Shaping a nanobody against UPF0102 protein A2365_01075

A phenylalanine on a target helix offers its ring to two loops of the starting nanobody, CDR2 and CDR3. The target is UPF0102 protein A2365_01075 from the Parcubacteria group, and the site mixes aromatic and charged side chains. Every structure and effect on binding here is a computed prediction, not a measurement.

Target sequence: MDGKKKKNNKKLGKIGEEMAEDFLKKKGYDVVDRNFRTKWGEIDLVCRKKDVIIFVEVKTRIGEKFGLPEDAFNKDKMFRLRRNADAYMAFNAKQFSSYKIEGVCIVMDERELDRARRIDHYEDLN

Starting nanobody: QVQLAESGGGLVQAGGSLRLSCAASGRTDDLRFMGWFRQAPGKERDFVAGINLRLRSPYYADSVKGRFTITRDNYKNTLYLQMDSLKPEDTAVYYCKGGKNVDPYDEEDSVWGQGTLVTVSS

Predicted complex (target, then binder):
Amino acid sequence: MDGKKKKNNKKLGKIGEEMAEDFLKKKGYDVVDRNFRTKWGEIDLVCRKKDVIIFVEVKTRIGEKFGLPEDAFNKDKMFRLRRNADAYMAFNAKQFSSYKIEGVCIVMDERELDRARRIDHYEDLN
Amino acid sequence: QVQLAESGGGLVQAGGSLRLSCAASGRTDDLRFMGWFRQAPGKERDFVAGINLRLRSPYYADSVKGRFTITRDNYKNTLYLQMDSLKPEDTAVYYCKGGKNVDPYDEEDSVWGQGTLVTVSS
């Protein structure tokens, strides 16, 4: 039971990240990296827009009942994401003036887990 | 699984130029860093220049800033180091490095070339 649920969540997260990437590209983001690992965790998407690097956390949820943004971006997650962003910028800051942290929440259809009901984009989580 | 082969080293007079090449082969798709380190006799390997392969952004050690230029030919999967205004202090074995982290000092899942000797005479 737990093993099958974990496998389905990992597969769902992968589908959600692909949807987030497509969504961001349509909004003019240049998606330059994904699933980048550090000792503090994983950065889901690394994007660029002009001279700004944008680190995006992707969250995938099933149905509408628990789509609260605060649950997706808790204090511990944001701390680790900021540390990841700082480490990334240490070797890239000369060409880029700043960075942003954003979130994308993919709300999946309860009946069809590869279809999104909506996509929520949070453009200022710094 | 990734192999790196350097070339282009040699003897040059102070003020001269050399271009080093590093050909990458094998599974290179998940590399995020390629760069150059150098090791003078009796010293540790020091970072020279690197490039973030995803952002295509170069980074230089202060000692070579303005004199060295790192570039990459994505088509040939080859990294270049153009070294101008060479000084005797630049004498070292130059090593190409590739890694799965953007941090040039991360040793996990990184690969080194065999090295190429650069000698700058006064």

Numbering runs sequentially along each chain. All replacements are in the binder, and each trial starts from the best design so far, called the parent.

Trial 1. Binder R56 grazes target Q95, V102 rests on target F36 and Y88, and D103 on target F91. Would R56H, V102L and D103M be a gain or a loss for binding?

Result: A predicted loss. The variant has no reliable pose, so contacts cannot explain it, though larger side chains may crowd the aromatic patch.

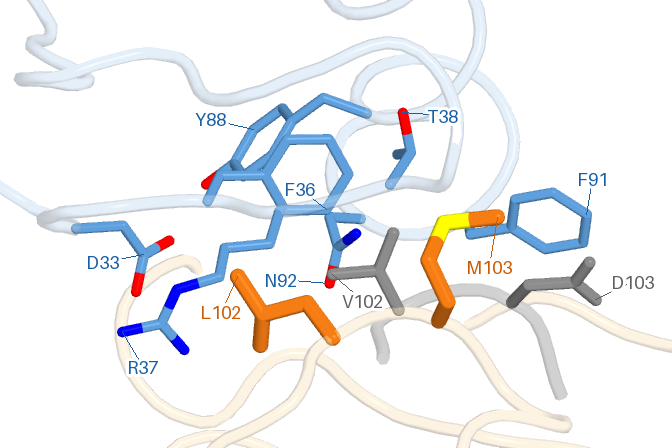
V102L and D103M near target F36, Y88 and F91, with old side chains gray, new ones orange and target residues blue. The close-ups each come from a single predicted structure, whose polar contacts are dashed; some don't hold up in repeat predictions, and the text doesn't count them.

Trial 2. Binder Y59 lies against target F91 and V102 against target F36 and Y88, while S110 has no lasting contact. Were the binder to carry Y59L, V102A and S110V, how would it fare?

Result: Likely worse than the parent. Its placement is uncertain, and no single replacement can be blamed.

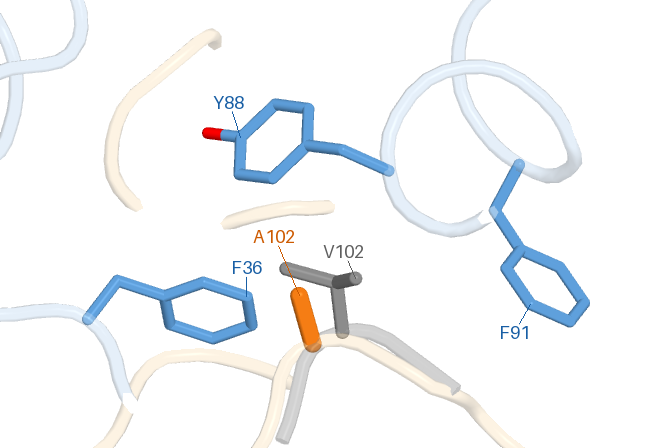
V102A overlaid on the parent's pose, beside target F36, Y88 and F91.

Trial 3. Binder R54 forms a salt bridge with target D33, L55 nestles among target V32, I53, Y88, N92 and F96, and Y59 meets target F91. Suppose R54E, L55S and Y59F were introduced: what would happen to binding?

Result: It is predicted to weaken, with no dependable pose. Glutamate may repel target D33, and serine would probably fill the largely hydrophobic pocket poorly.

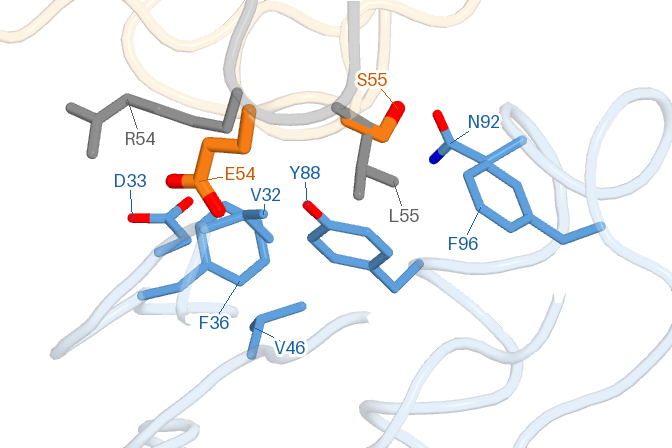
L55S and R54E overlaid on the parent's pose, near target V32, D33 and Y88.

Trial 4. Binder N52 hydrogen-bonds to target Y88, R54 pairs with target D33, and D103 touches target F91. Does a variant with N52Q, R54I and D103I lose or gain affinity?

Result: It loses predicted affinity. No clear pose emerges, but giving up polar partners is a plausible cost.

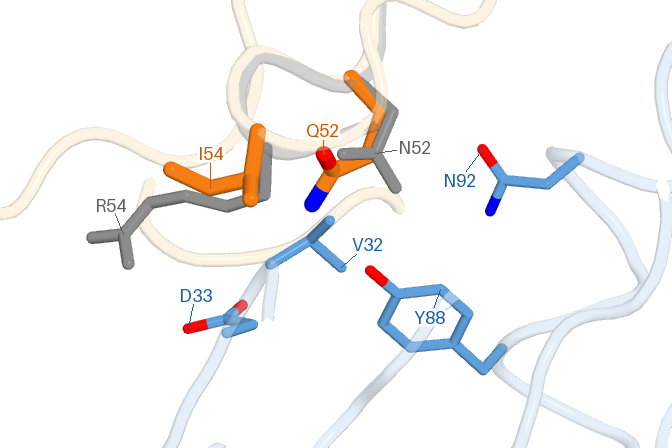
R54I and N52Q overlaid on the parent's pose, near target D33 and Y88.

Trial 5. Binder V102 and D103 cover the patch formed by target F36, Y88 and F91. Would V102Y and D103L be a gain or a loss?

Result: A computed loss, without a trustworthy pose. As in trial 1, added bulk at this part of CDR3 seems unwelcome.

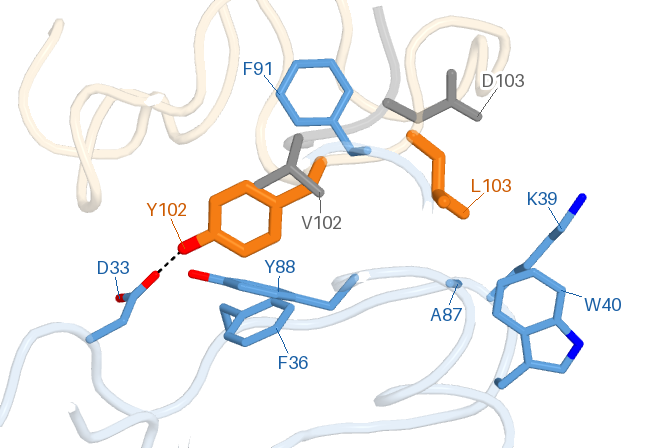
V102Y and D103L near target F36, Y88 and F91.

Trial 6. Binder K100 just brushes target F36, V102 touches target F36 and Y88, and D103 touches target F91. With K100E, V102A and D103N, how would the binder fare?

Result: Far better in the prediction, and this variant becomes the parent. The pose shifts. E100 has no stable contact, while A102 keeps both aromatic neighbours and its backbone hydrogen-bonds to target N92. N103 lies on target F36 and bonds to the backbone of target R37.

Elsewhere, binder N52 gains a hydrogen bond to target D33, and R54 trades its salt bridge for a bond to the backbone of target V31. Binder R32 leaves target F36 and nears the like-charged target R34. A smaller side chain beside a neutral amide, which can donate hydrogen bonds as aspartate cannot, may let the loop seat more closely.

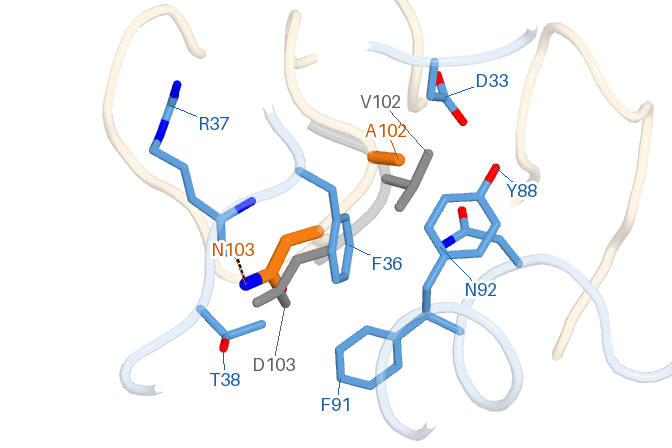
V102A and D103N near target F36, R37 and N92, with the earlier binder overlaid on the variant's pose.

Trial 7. Binder N52 hydrogen-bonds to target D33, Y88 and N92, Y59 touches target F91 and bonds to its backbone, and E108 pairs with target R37. Suppose N52F, Y59R and E108N were introduced: what would happen?

Result: Predicted binding weakens sharply, leaving no reliable pose. Phenylalanine cannot make the amide's hydrogen bonds, and asparagine cannot form a salt bridge; either could matter.

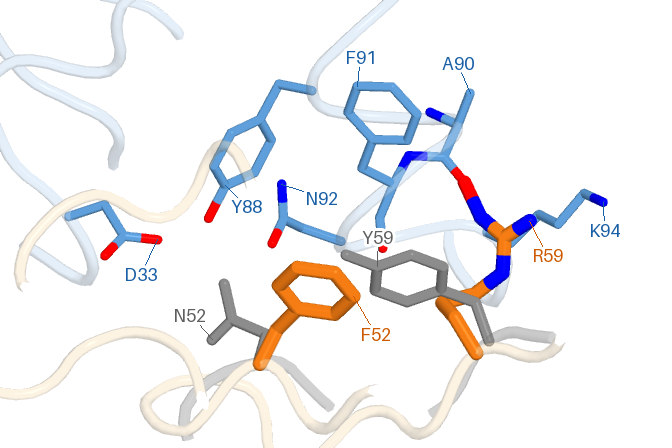
Y59R and N52F near target D33, F91 and N92.

Trial 8. Binder A102 contacts target F36, Y88 and N92, and N103 contacts target F36 and R37. Does reverting them, with A102V and N103D, lose or gain affinity?

Result: It loses much predicted affinity, and the pose becomes uncertain. K100E remains, so the gain in trial 6 appears to need A102, N103 or both.

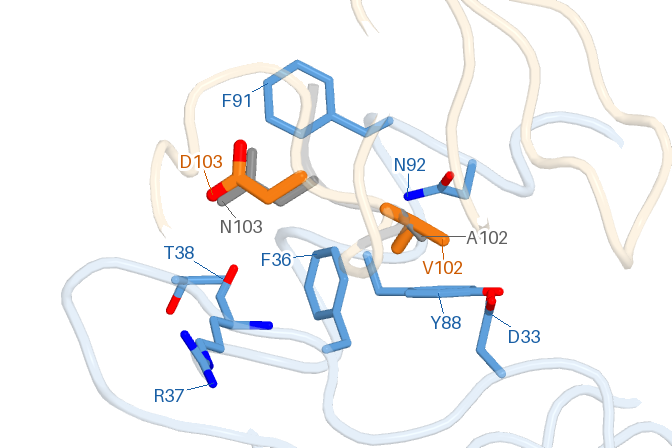
A102V and N103D near target F36, R37 and N92.

Trial 9. Binder N101 bonds to the backbone of target N35 and R37, and Y105 leans on target F91. Would N101D and Y105W be a gain or a loss?

Result: A large predicted loss, with no settled pose. Aspartate may fail to keep the backbone bonds, or tryptophan may be too bulky.

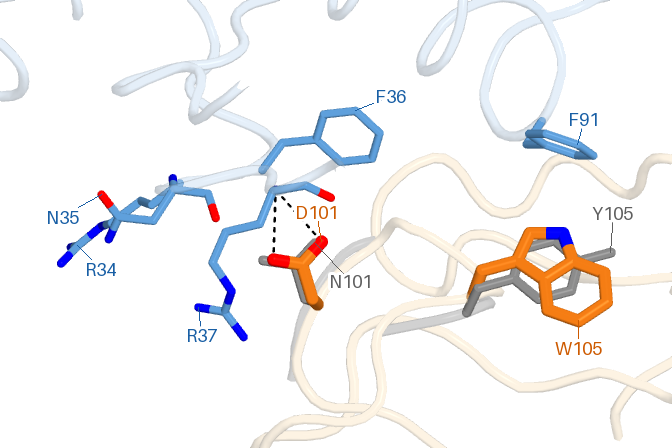
N101D and Y105W near target N35, R37 and F91.

Trial 10. Binder R56 has no lasting contact, while Y59 touches target F91 and bonds to its backbone. Were the binder to carry R56G and Y59H, how would it fare?

Result: Likely better than the parent, and both replacements are carried forward. H59 stays on target F91 and bonds to the backbone of target A90. G56 makes no steady contact, and binder L55 loses touch with target I53. Glycine may ease the CDR2 turn, or the smaller ring may fit better; the trial does not separate them.

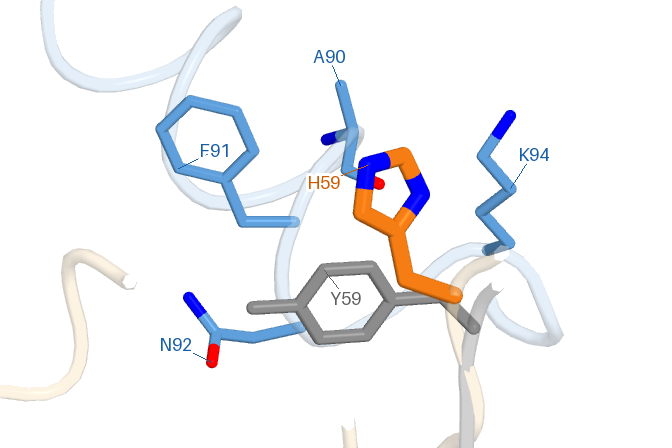
Y59H beside target A90 and F91.

Trial 11. Binder A102 contacts target F36, Y88 and N92, while N103 touches target F36 and F91 and bonds to the backbone of target R37. Suppose A102V and N103G were introduced: what would happen?

Result: Binding is expected to weaken greatly. The pose is unresolved, but glycine removes the amide and valine may hinder close seating.

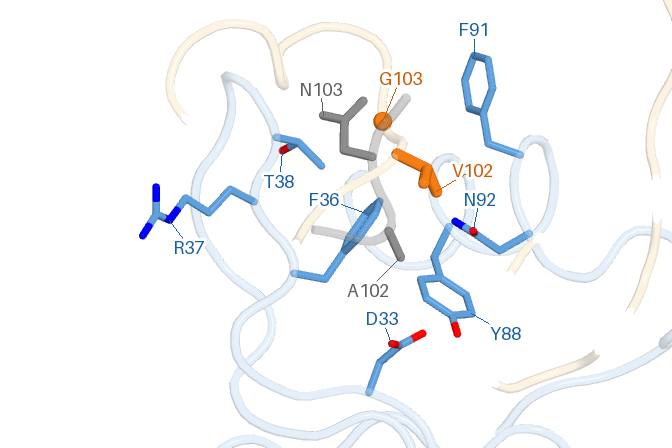
A102V and N103G near target F36, R37 and F91.

Trial 12. Binder L55 sits among target V32, R48, Y88 and F96. S57 hydrogen-bonds to target N92 and Q95, and N101 to target N35 and R37. Do L55I, S57R and N101Q lower or raise affinity?

Result: They lower predicted affinity greatly. I55 keeps only target V32 and Y88, and R57 rests on target Q95 without serine's hydrogen bonds. Binder R54 loses its bond to target V31 and approaches the like-charged target R34. Q101 preserves the backbone bonds, so the CDR2 changes seem the likelier cause.

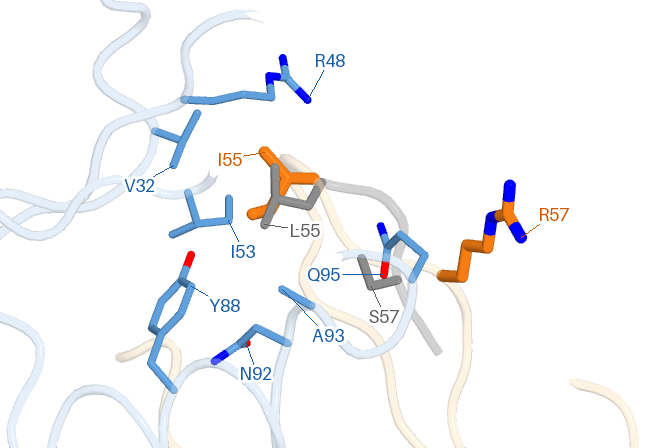
L55I and S57R near target V32, Y88 and Q95.

Trial 13. Binder H59 contacts target A90 and F91, while A102 and N103 span the aromatic patch and bond to target N92 and R37. Would H59Y, A102V and N103D be a gain or a loss?

Result: A large computed loss, without a credible pose. This echoes trial 8 and again suggests that the CDR3 pair matters.

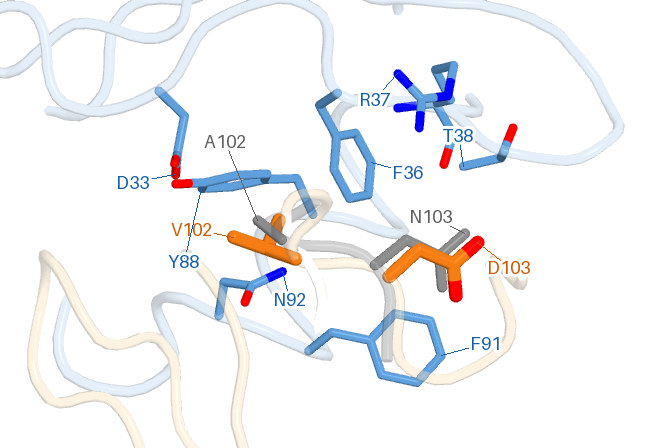
A102V and N103D beside target F36, Y88 and F91.

Trial 14. Binder H59 contacts target A90 and F91, G99 has no steady partner, and A102 meets target F36, Y88 and N92. With H59Y, G99A and A102V, how would the binder fare?

Result: Likely far worse than the parent. V102 presses on target D33, F36, Y88 and N92 but lacks the backbone hydrogen bond, and binder R32 loses its salt bridge to target D33. Y59 touches target F91 and K94 without bonding to target A90, and A99 finds no partner. Valine's extra bulk may disrupt polar contacts even with N103 present, although it is not tested alone.

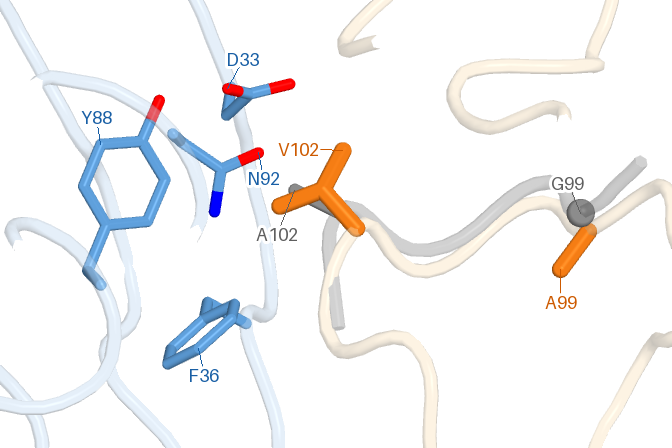
A102V and G99A with target D33, F36, Y88 and N92.

Trial 15. Binder N52 bonds to target D33 and N92, R54 pairs with target D30 and bonds to the backbone of target V31 and V32, and L55 fills its pocket by target Y88. Suppose N52H, R54N and L55E were introduced: what would happen?

Result: Modelled binding weakens severely, and no firm pose remains. Burying a charge while disturbing the nearby hydrogen bonds is a plausible cause.

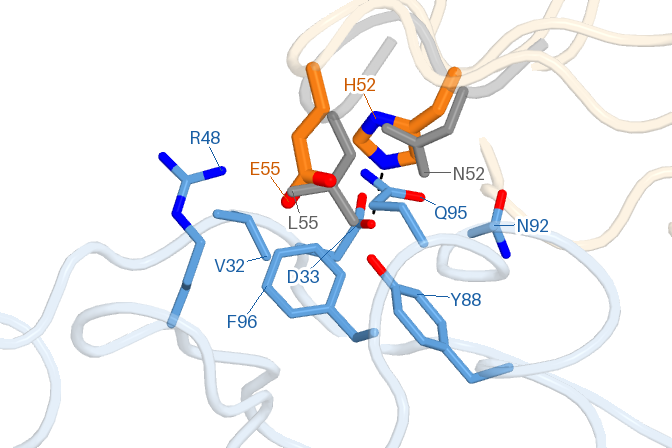
L55E and N52H near target V32, D33, Y88 and N92.

Trial 16. Binder L55 touches target V32, R48, Y88 and F96, and Y105 touches target F91. Does the variant with L55I and Y105G lose or gain affinity?

Result: It loses predicted affinity. I55 no longer reaches target R48, and neither G105 nor binder H59 holds against target F91. Thinner packing at either spot could explain the loss.

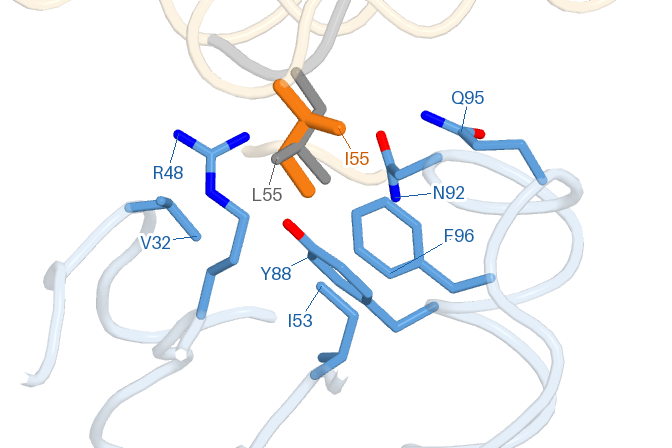
L55I among target V32, R48, Y88 and F96.

Trial 17. Binder N103 contacts target F36, F91 and the backbone of R37. Binder D106 forms a salt bridge with that arginine, which E108 only skims. Would N103L, D106A and E108V be a gain or a loss?

Result: A large predicted loss, with uncertain placement. These nonpolar side chains probably deprive target R37 of both charge pairing and a hydrogen bond.

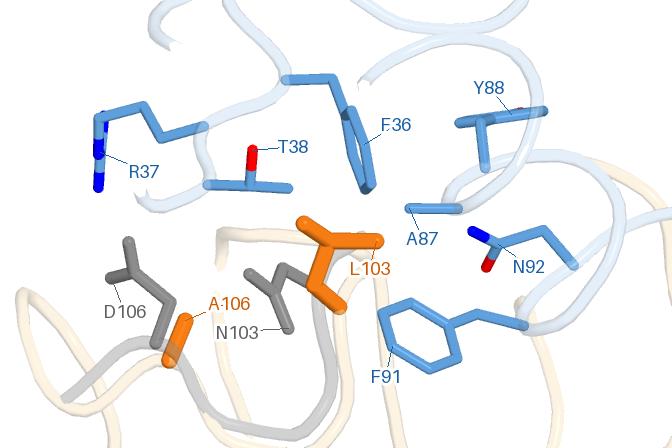
N103L and D106A overlaid on the parent's pose, near target F36, R37 and F91.

Trial 18. Binder H59 contacts target A90 and F91, while L31 and S110 have no lasting contacts. Were the binder to carry L31F, H59L and S110V, how would it fare?

Result: Likely better than the parent, and all three are kept. L59 rests on target F91 without the bond to target A90, F31 and V110 have no steady partners, and binder N101 and D106 gain packing against target R37. The contacts do not reveal which replacement helps. L59 and V110 also appear in the losing trial 2, so context seems to matter.

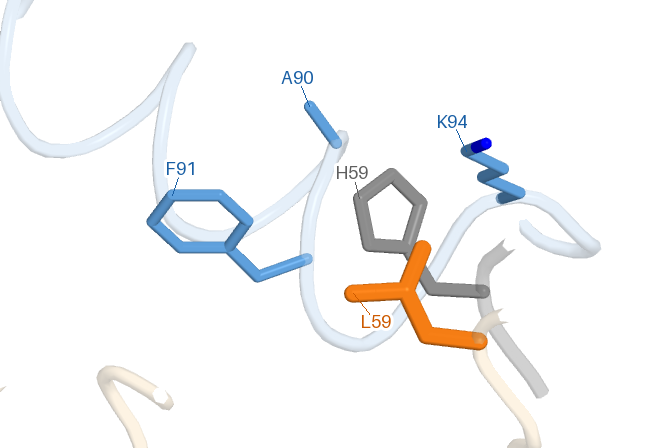
H59L beside target A90, F91 and K94.

The best design comes from trial 18 and is predicted to bind far better than the start. It carries L31F, R56G, Y59L, K100E, V102A, D103N and S110V.

Final sequence: QVQLAESGGGLVQAGGSLRLSCAASGRTDDFRFMGWFRQAPGKERDFVAGINLRLGSPLYADSVKGRFTITRDNYKNTLYLQMDSLKPEDTAVYYCKGGENANPYDEEDVVWGQGTLVTVSS

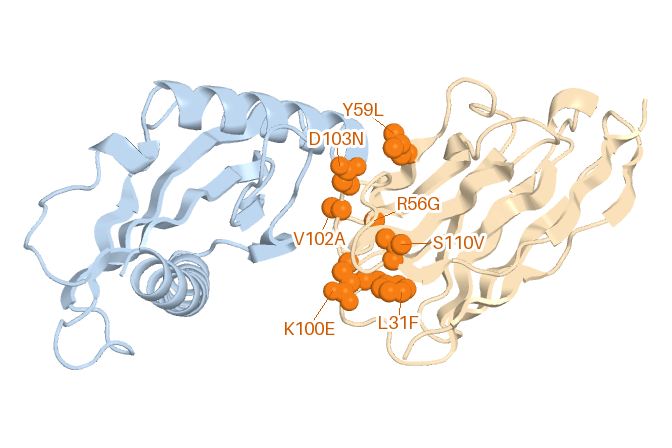
The final complex, with the target pale blue, the binder pale orange and side chains that differ from the start as orange spheres.

The predictions favor a CDR3 that fits closely against target F36 and F91, with a small alanine at binder position 102, asparagines at 101 and 103 to bond to the target backbone, and acidic side chains at 106 and 108 for target R37. Binder P104, Y105 and L59 surround target F91, and histidine also serves at 59.

In CDR2 they favor leucine at 55 against target V32 and Y88, with R54 alongside, and compact polar side chains at 52 and 57 to bond with target D33, N92 and Q95. Binder R32 adds a salt bridge to target D33. Since replacements come in groups, these preferences are inferences. The predictions argue against bulk at 102, giving up the amide at 52 or 103, polar or beta-branched residues at 55, and stripping away the acids that face target R37.